# Designing a minibinder for a lasso peptide biosynthesis B2 protein

Target, lasso peptide biosynthesis B2 protein from Sphingosinicellaceae: MGLMLRPGVSYCEVAGRLIFLDLEADRYFCLGRRAEAAFRAATAGLAEAGEQDDALLSLTQSGMLISTSDDSRPSACRGLEMPETSLLDDIRAGAPVSLRIAALRDLATTHFALRWRPLNVVLRRLAQQKSRAATRLSTERVTAQAVAAAFDWSSAIVRSHGRCLPRSIAVAQRLARLGISADLVVGVSLYPFAAHSWVQCSSALVNDRLDGVRHFTPILVI

Starting binder: MEVEINGRDGDIMSFEVYDPEKDVYYLVIAEKEDGYLYVIDPASGDDSKPYKLDLSEEDVDELENFEDYQKEIVRLYIEAELEQ

Co-folded model of the target and the binder:
Amino acid sequence: MGLMLRPGVSYCEVAGRLIFLDLEADRYFCLGRRAEAAFRAATAGLAEAGEQDDALLSLTQSGMLISTSDDSRPSACRGLEMPETSLLDDIRAGAPVSLRIAALRDLATTHFALRWRPLNVVLRRLAQQKSRAATRLSTERVTAQAVAAAFDWSSAIVRSHGRCLPRSIAVAQRLARLGISADLVVGVSLYPFAAHSWVQCSSALVNDRLDGVRHFTPILVI
Amino acid sequence: MEVEINGRDGDIMSFEVYDPEKDVYYLVIAEKEDGYLYVIDPASGDDSKPYKLDLSEEDVDELENFEDYQKEIVRLYIEAELEQ
Repeated sequence: MGLMLRPGVSYCEVAGRLIFLDLEADRYFCLGRRAEAAFRAATAGLAEAGEQDDALLSLTQSGMLISTSDDSRPSACRGLEMPETSLLDDIRAGAPVSLRIAALRDLATTHFALRWRPLNVVLRRLAQQKSRAATRLSTERVTAQAVAAAFDWSSAIVRSHGRCLPRSIAVAQRLARLGISADLVVGVSLYPFAAHSWVQCSSALVNDRLDGVRHFTPILVI
Repeated sequence: MEVEINGRDGDIMSFEVYDPEKDVYYLVIAEKEDGYLYVIDPASGDDSKPYKLDLSEEDVDELENFEDYQKEIVRLYIEAELEQ
């Protein structure tokens, strides 16, 4: 009998603590010391349902941990390539007019989607779009560079306040529509707590620079 | 619920709100602006949804310790969110 996280919950370790993201509740949290120890035991396969202490029982009763019939264990956010470059550093030519218009529409569409729909719904739709994306284009980097240029151009018209998730969603969706399956990453830090998001194609950042992401630990990759 | 400051970067502050019934710490980011504390919803990352408690200037001035004021705002925010 195994244990797994409820769908829509992810976690990572920062500064010796586990940070969790619950997309359904749209909330970040940490566990208390006993609850965290119980969770870590579950990730190591050392905890079973039925006879553990109150901390693990509380996690299962809250629905955060779900019993499985297999040997599943809760697992952290999947790994991704370390960012090494940023497409924002290599913009030489402007994006095609059609792509610039699409970037503006994508930003507006994402803004209203997040206003009227829960975050988990918006992100689930992005994941579906990516699953249908073709990733076999021979000009994948050139296309991603054009998208980076279009969204960089849009920042002169639609101010972005350093709040990054709506823009990152829009970028990832545009890339998926163009057949490029890029990673939407949400990262966190602690002491102080902060959250940041970005998009990367393999090891290249599309809508951010290395200095802007280096200090964050990925907690969610879509 | 008990609130502790997780850290600070200029006018941006982060907090941990402990819920003893669930044994969890909720993580909250807030920005101080014009004598008010604006709670920022970090999970959505959408800055178009800042949370603001509308306290009078008199309420702010009555707080001898500015940290106590910030913690009270954050506590009230979390309590309201959990009850909804």

All structures and effects here are computed predictions, with no experimental confirmation.

## The binder loop beside target D26

Round 1. Are S14Y and S44V likely to make the binder stickier than the reference, the best design so far?

Result: No, likely far less sticky. Binder Y14 packs against target P192 and F193 but loses serine's hydrogen bond to the F193 backbone. In the loop, V44 trades a hydrogen bond with target D26 for contact with target L119 and L165. The added packing may not repay the lost bonds.

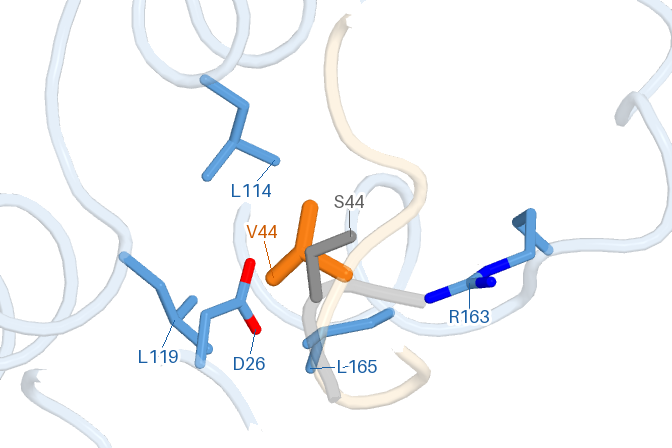
S44V near target D26, L119 and L165, with the old side chain gray, the new orange and target residues blue. Dashes in these pictures mark polar contacts in a single prediction; the discussion ignores those that don't recur across predictions.

Round 2. Are V24W and A43Q favourable or unfavourable for binding?

Result: Neither; the prediction looks neutral. On the binder's third strand, W24 keeps target F29 and also reaches L31. Loop residue Q43 hydrogen-bonds to target D26, which alanine only rests against, and touches Y28, L119 and L165. These extra contacts bring no evident gain.

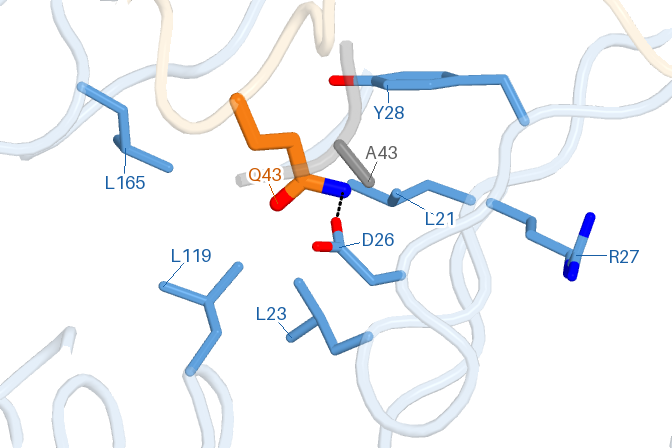
A43Q near target D26, Y28, L119 and L165.

Round 3. Would you expect A43E and G45V to help this binder engage the target?

Result: No, predicted engagement seems unaffected. Binder E43 exchanges packing on target D26 for a salt bridge with R27. Where glycine makes little contact, V45 forms backbone hydrogen bonds with target D26 and packs along D26, R27 and Y28. The loop appears to accept several arrangements.

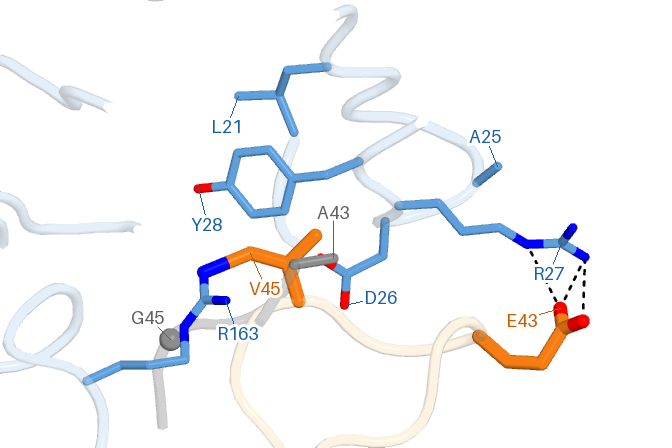
G45V and A43E near target D26, R27 and Y28, with the old binder laid onto the new pose.

Round 4. What happens to binding in the Y26F, A43S variant?

Result: It likely stays put. Binder F26 rests on target R27 as tyrosine does, suggesting that the hydroxyl is dispensable. Binder S43 adds a hydrogen bond to target D26 and contact with Y28, again without apparent benefit.

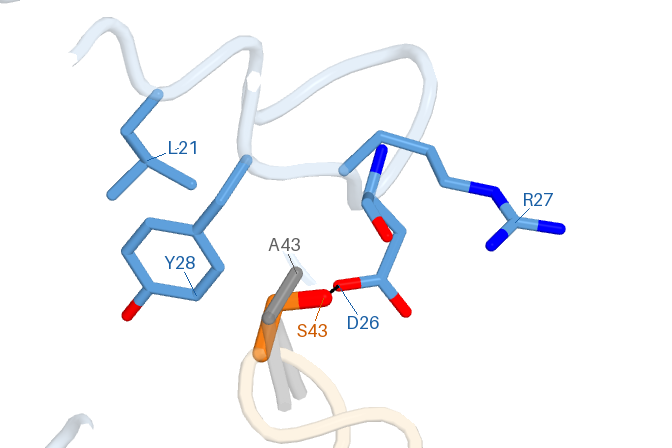
A43S near target D26, R27 and Y28.

## The paired strands and their neighbours

Round 5. Should I expect L27W and S48W to leave binding intact, or change it?

Result: Expect a change for the worse. Binder L27, on the third strand, pairs backbones with target Y28 and nestles among I19, F29, C30 and F193. Tryptophan keeps the packing and reaches target L190, but the backbone pairing goes and the binder shifts, perhaps to accommodate the ring. Loop residue W48, replacing a marginal serine, finds no lasting partner.

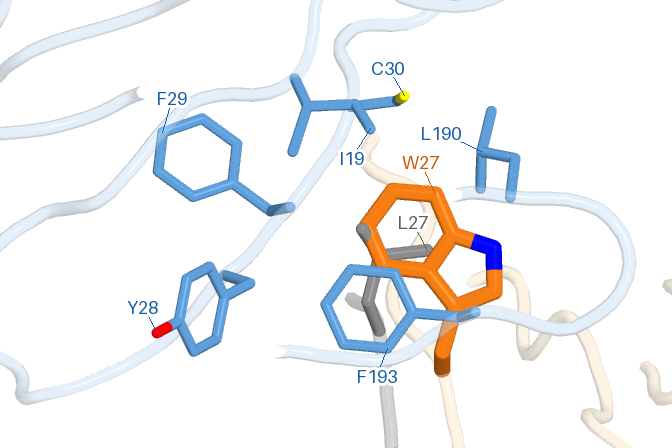
L27W among target I19, Y28, F29, C30, L190 and F193.

Round 6. Are N6S and E81Q likely to make the binder stickier?

Result: No, likely unchanged. On the binder's first strand, shorter S6 gives up asparagine's hydrogen bonds to the backbone of target Y191 and F193. Helix residue Q81, replacing a barely engaged glutamate, hydrogen-bonds to target D26 and R27. Either the changes offset each other or neither matters much.

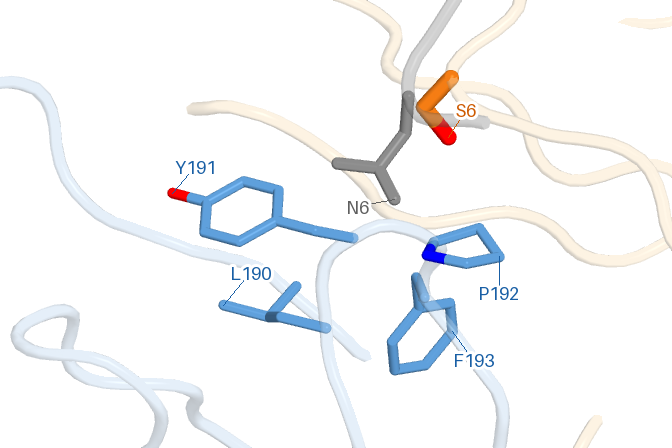
N6S near target Y191, P192 and F193.

Round 7. Are Y26E and I29L favourable or unfavourable for binding?

Result: Neither; they look neutral in the model. Binder E26 keeps its packing on target R27 and adds a salt bridge. Further along the strand, L29 retains target F193 but loses A194. Complementary charge gives no net advantage here.

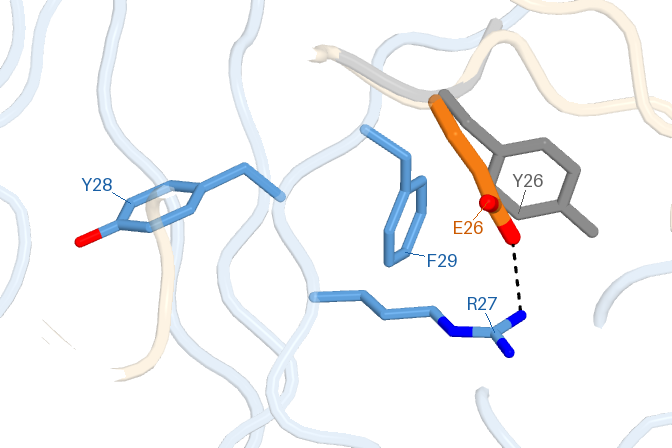
Y26E near target R27, Y28 and F29.

Round 8. Would you expect Y25A and S44K to help engagement?

Result: No, modelled engagement seems unaffected. Binder A25 loses the ring's packing on target L31 and G32 but keeps its backbone bond with C30, which may matter more. Binder K44 drops the hydrogen bond to target D26 and only grazes it. That bond thus looks expendable, casting suspicion on S14Y in round 1.

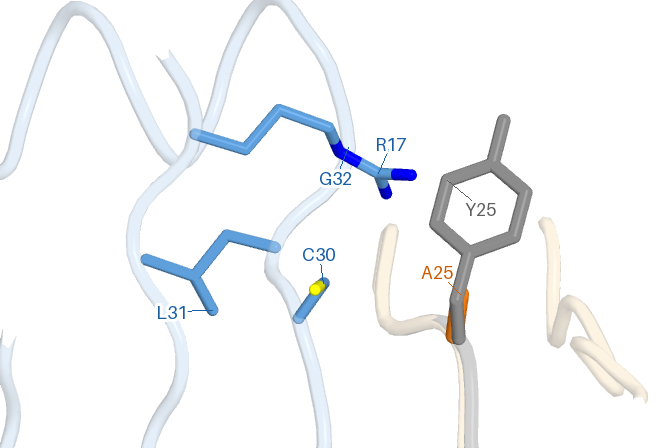
Y25A near target C30, L31 and G32.

## Around target F193

Round 9. What happens to binding with S14H and E81Q?

Result: It likely goes down. On the binder's second strand, H14 still hydrogen-bonds to target F193 but packs on P192 instead, while Q81 bonds to target R27. As with Y14, binder N6 loses its hold on target Y191 and P192. Since E81Q is tolerated in round 6, bulk at position 14 is the likelier cause.

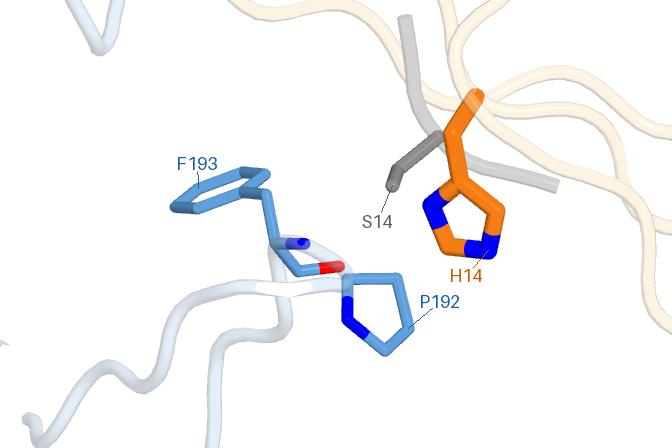
S14H beside target P192 and F193.

Round 10. Should I expect S14P and E16A to preserve binding, or change it?

Result: Expect a large change for the worse. The model cannot place this binder reliably, so its contacts are unknown. Proline lacks the hydroxyl that can bond to target F193 and tends to disrupt strands. Alanine cannot make binder E16's salt bridge with target R17. Either could contribute.

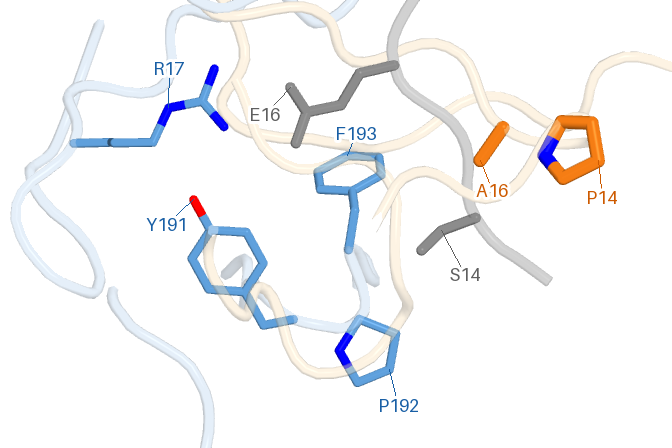
S14P and E16A near target R17 and F193, with the variant laid onto the earlier design's pose.

Round 11. Are N6F and L27Y likely to make the binder stickier?

Result: No, likely less sticky. Binder F6 packs on target Y191, P192 and F193 without asparagine's hydrogen bonds. Binder Y27 keeps the backbone pairing with target Y28 but swaps I19 for L190. An aromatic ring may fit this hydrophobic patch less well than branched leucine, though F6 could share the blame.

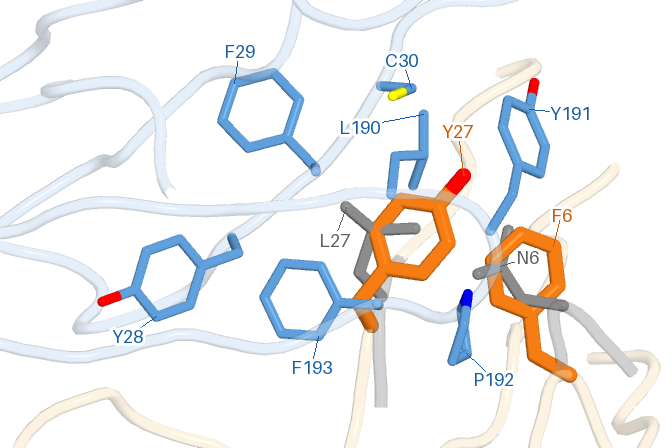
L27Y and N6F near target Y28, L190, Y191 and F193.

Round 12. Are E16L and V28E favourable or unfavourable for binding?

Result: Neither; the computed effect looks neutral. Binder L16 loses the salt bridge to target R17 and finds no stable substitute. On the third strand, E28 forms one with target R27, where valine only brushes F193. Unless this compensates, E16 is dispensable, pointing toward proline in round 10.

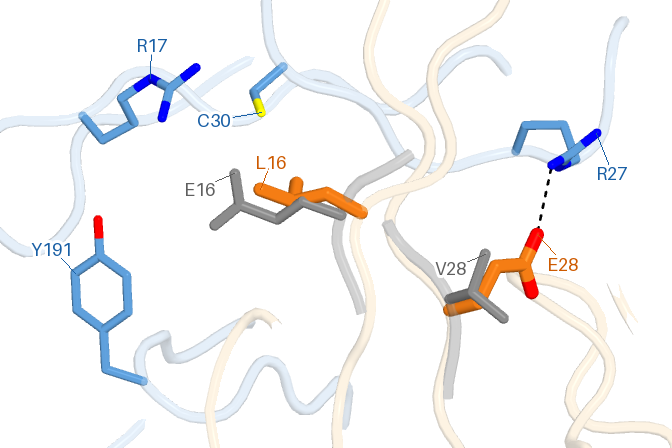
E16L and V28E near target R17 and R27.

Round 13. Would you expect N6K and L27G to help engagement?

Result: No, they should hinder it severely, and no trustworthy placement emerges. Glycine removes the side chain that fills the patch between target I19 and F193, and it favours strands poorly. Lysine replaces the amide that bonds to target Y191 and F193. Because N6S is tolerated, L27G is the stronger suspect, though unproven.

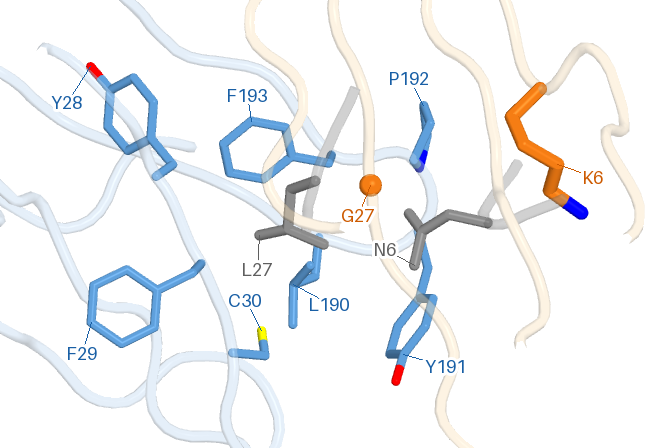
L27G and N6K near target Y28, C30, Y191 and F193.

Round 14. What happens to binding with L27F and P42F?

Result: It likely goes down. Binder F27 gains target L190 but loses I19 and the backbone pairing with Y28. In the loop, F42 leaves proline's contact with target Y28 for R163 and A195. The effects cannot be separated, but another ring at position 27 accompanies a predicted loss.

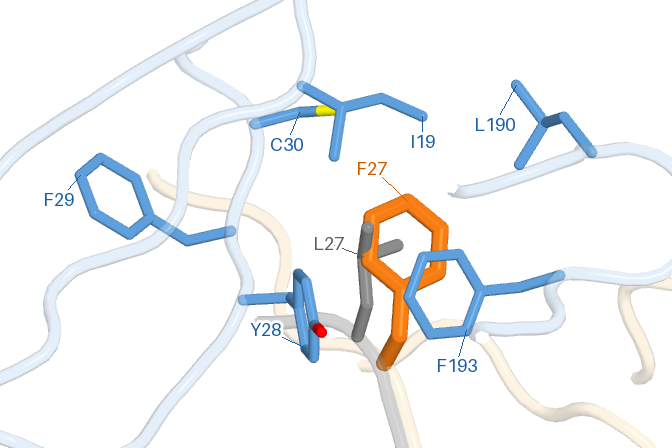
L27F among target I19, Y28, L190 and F193.

## Binder loops at the interface rim

Round 15. Should I expect K22R and D47N to leave binding intact, or change it?

Result: Expect a change for the better. Binder K22 only skims target S58, and D47 rests on target H161, yet neither new residue holds a lasting contact. Elsewhere, binder D9 and S14 gain packing on target P192, but they also do so in neutral rounds. The contacts leave the improvement unexplained. Both replacements enter the reference, its first update.

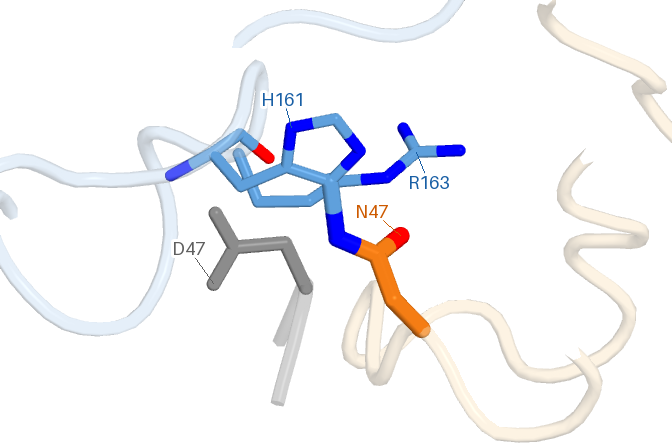
D47N near target H161 and R163.

Round 16. Are P42D and S48G likely to make the new reference stickier?

Result: Yes, likely stickier. Binder D42 replaces proline's packing on target D26 with a nearby like charge, normally a penalty. Position 48 has no steady partner before or after. However, binder D41 gains a hydrogen bond to target R27, and binder D23 recovers its backbone pairing with target G32. A more flexible loop may settle better, though neither replacement can take sole credit. Both are kept.

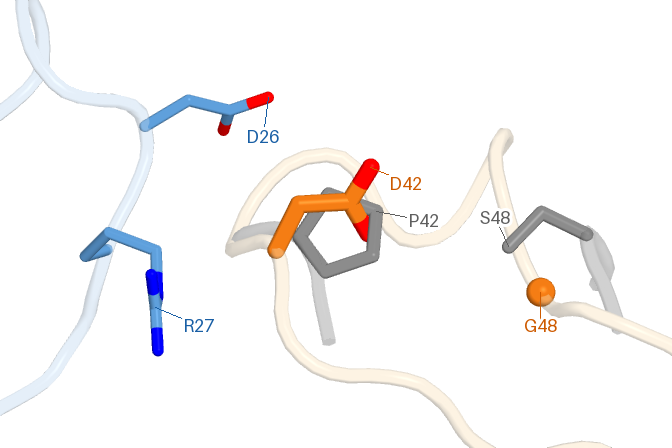
P42D and S48G near target D26 and R27.

## What this target wants

The best design carries K22R, P42D, D47N and S48G and is predicted to bind better than the start, with a confidently modelled interface.

Final binder: MEVEINGRDGDIMSFEVYDPERDVYYLVIAEKEDGYLYVIDDASGDNGKPYKLDLSEEDVDELENFEDYQKEIVRLYIEAELEQ

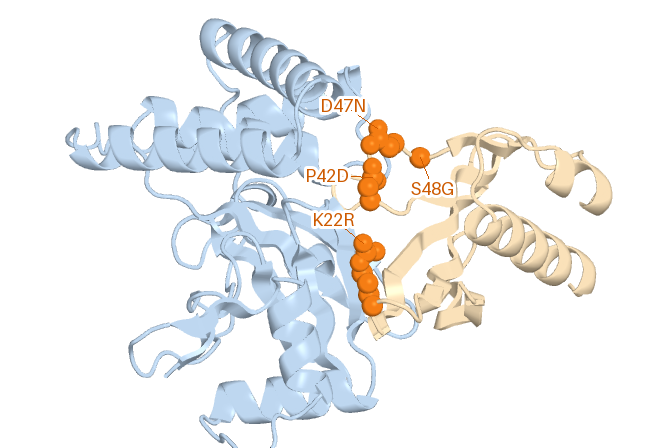
The final complex, with the target pale blue, the binder pale orange and side chains that differ from the start as orange spheres.

The predictions favour a binder strand whose positions 23, 25 and 27 pair backbones with target G32, C30 and Y28. They favour leucine at binder 27, against target I19 and F193, and small, polar serine at binder 14, bonded to the F193 backbone. Avoid aromatics or glycine at 27 and rings, including proline, at 14, remembering that each was tested alongside another replacement.

Binder positions 24, 25, 26 and 43 accept varied side chains, and extra salt bridges to target R27 bring no predicted gain. The modelled improvements come from binder loops: arginine at 22 with asparagine at 47, then aspartate at 42 with glycine at 48, all leaving the central side chains in place.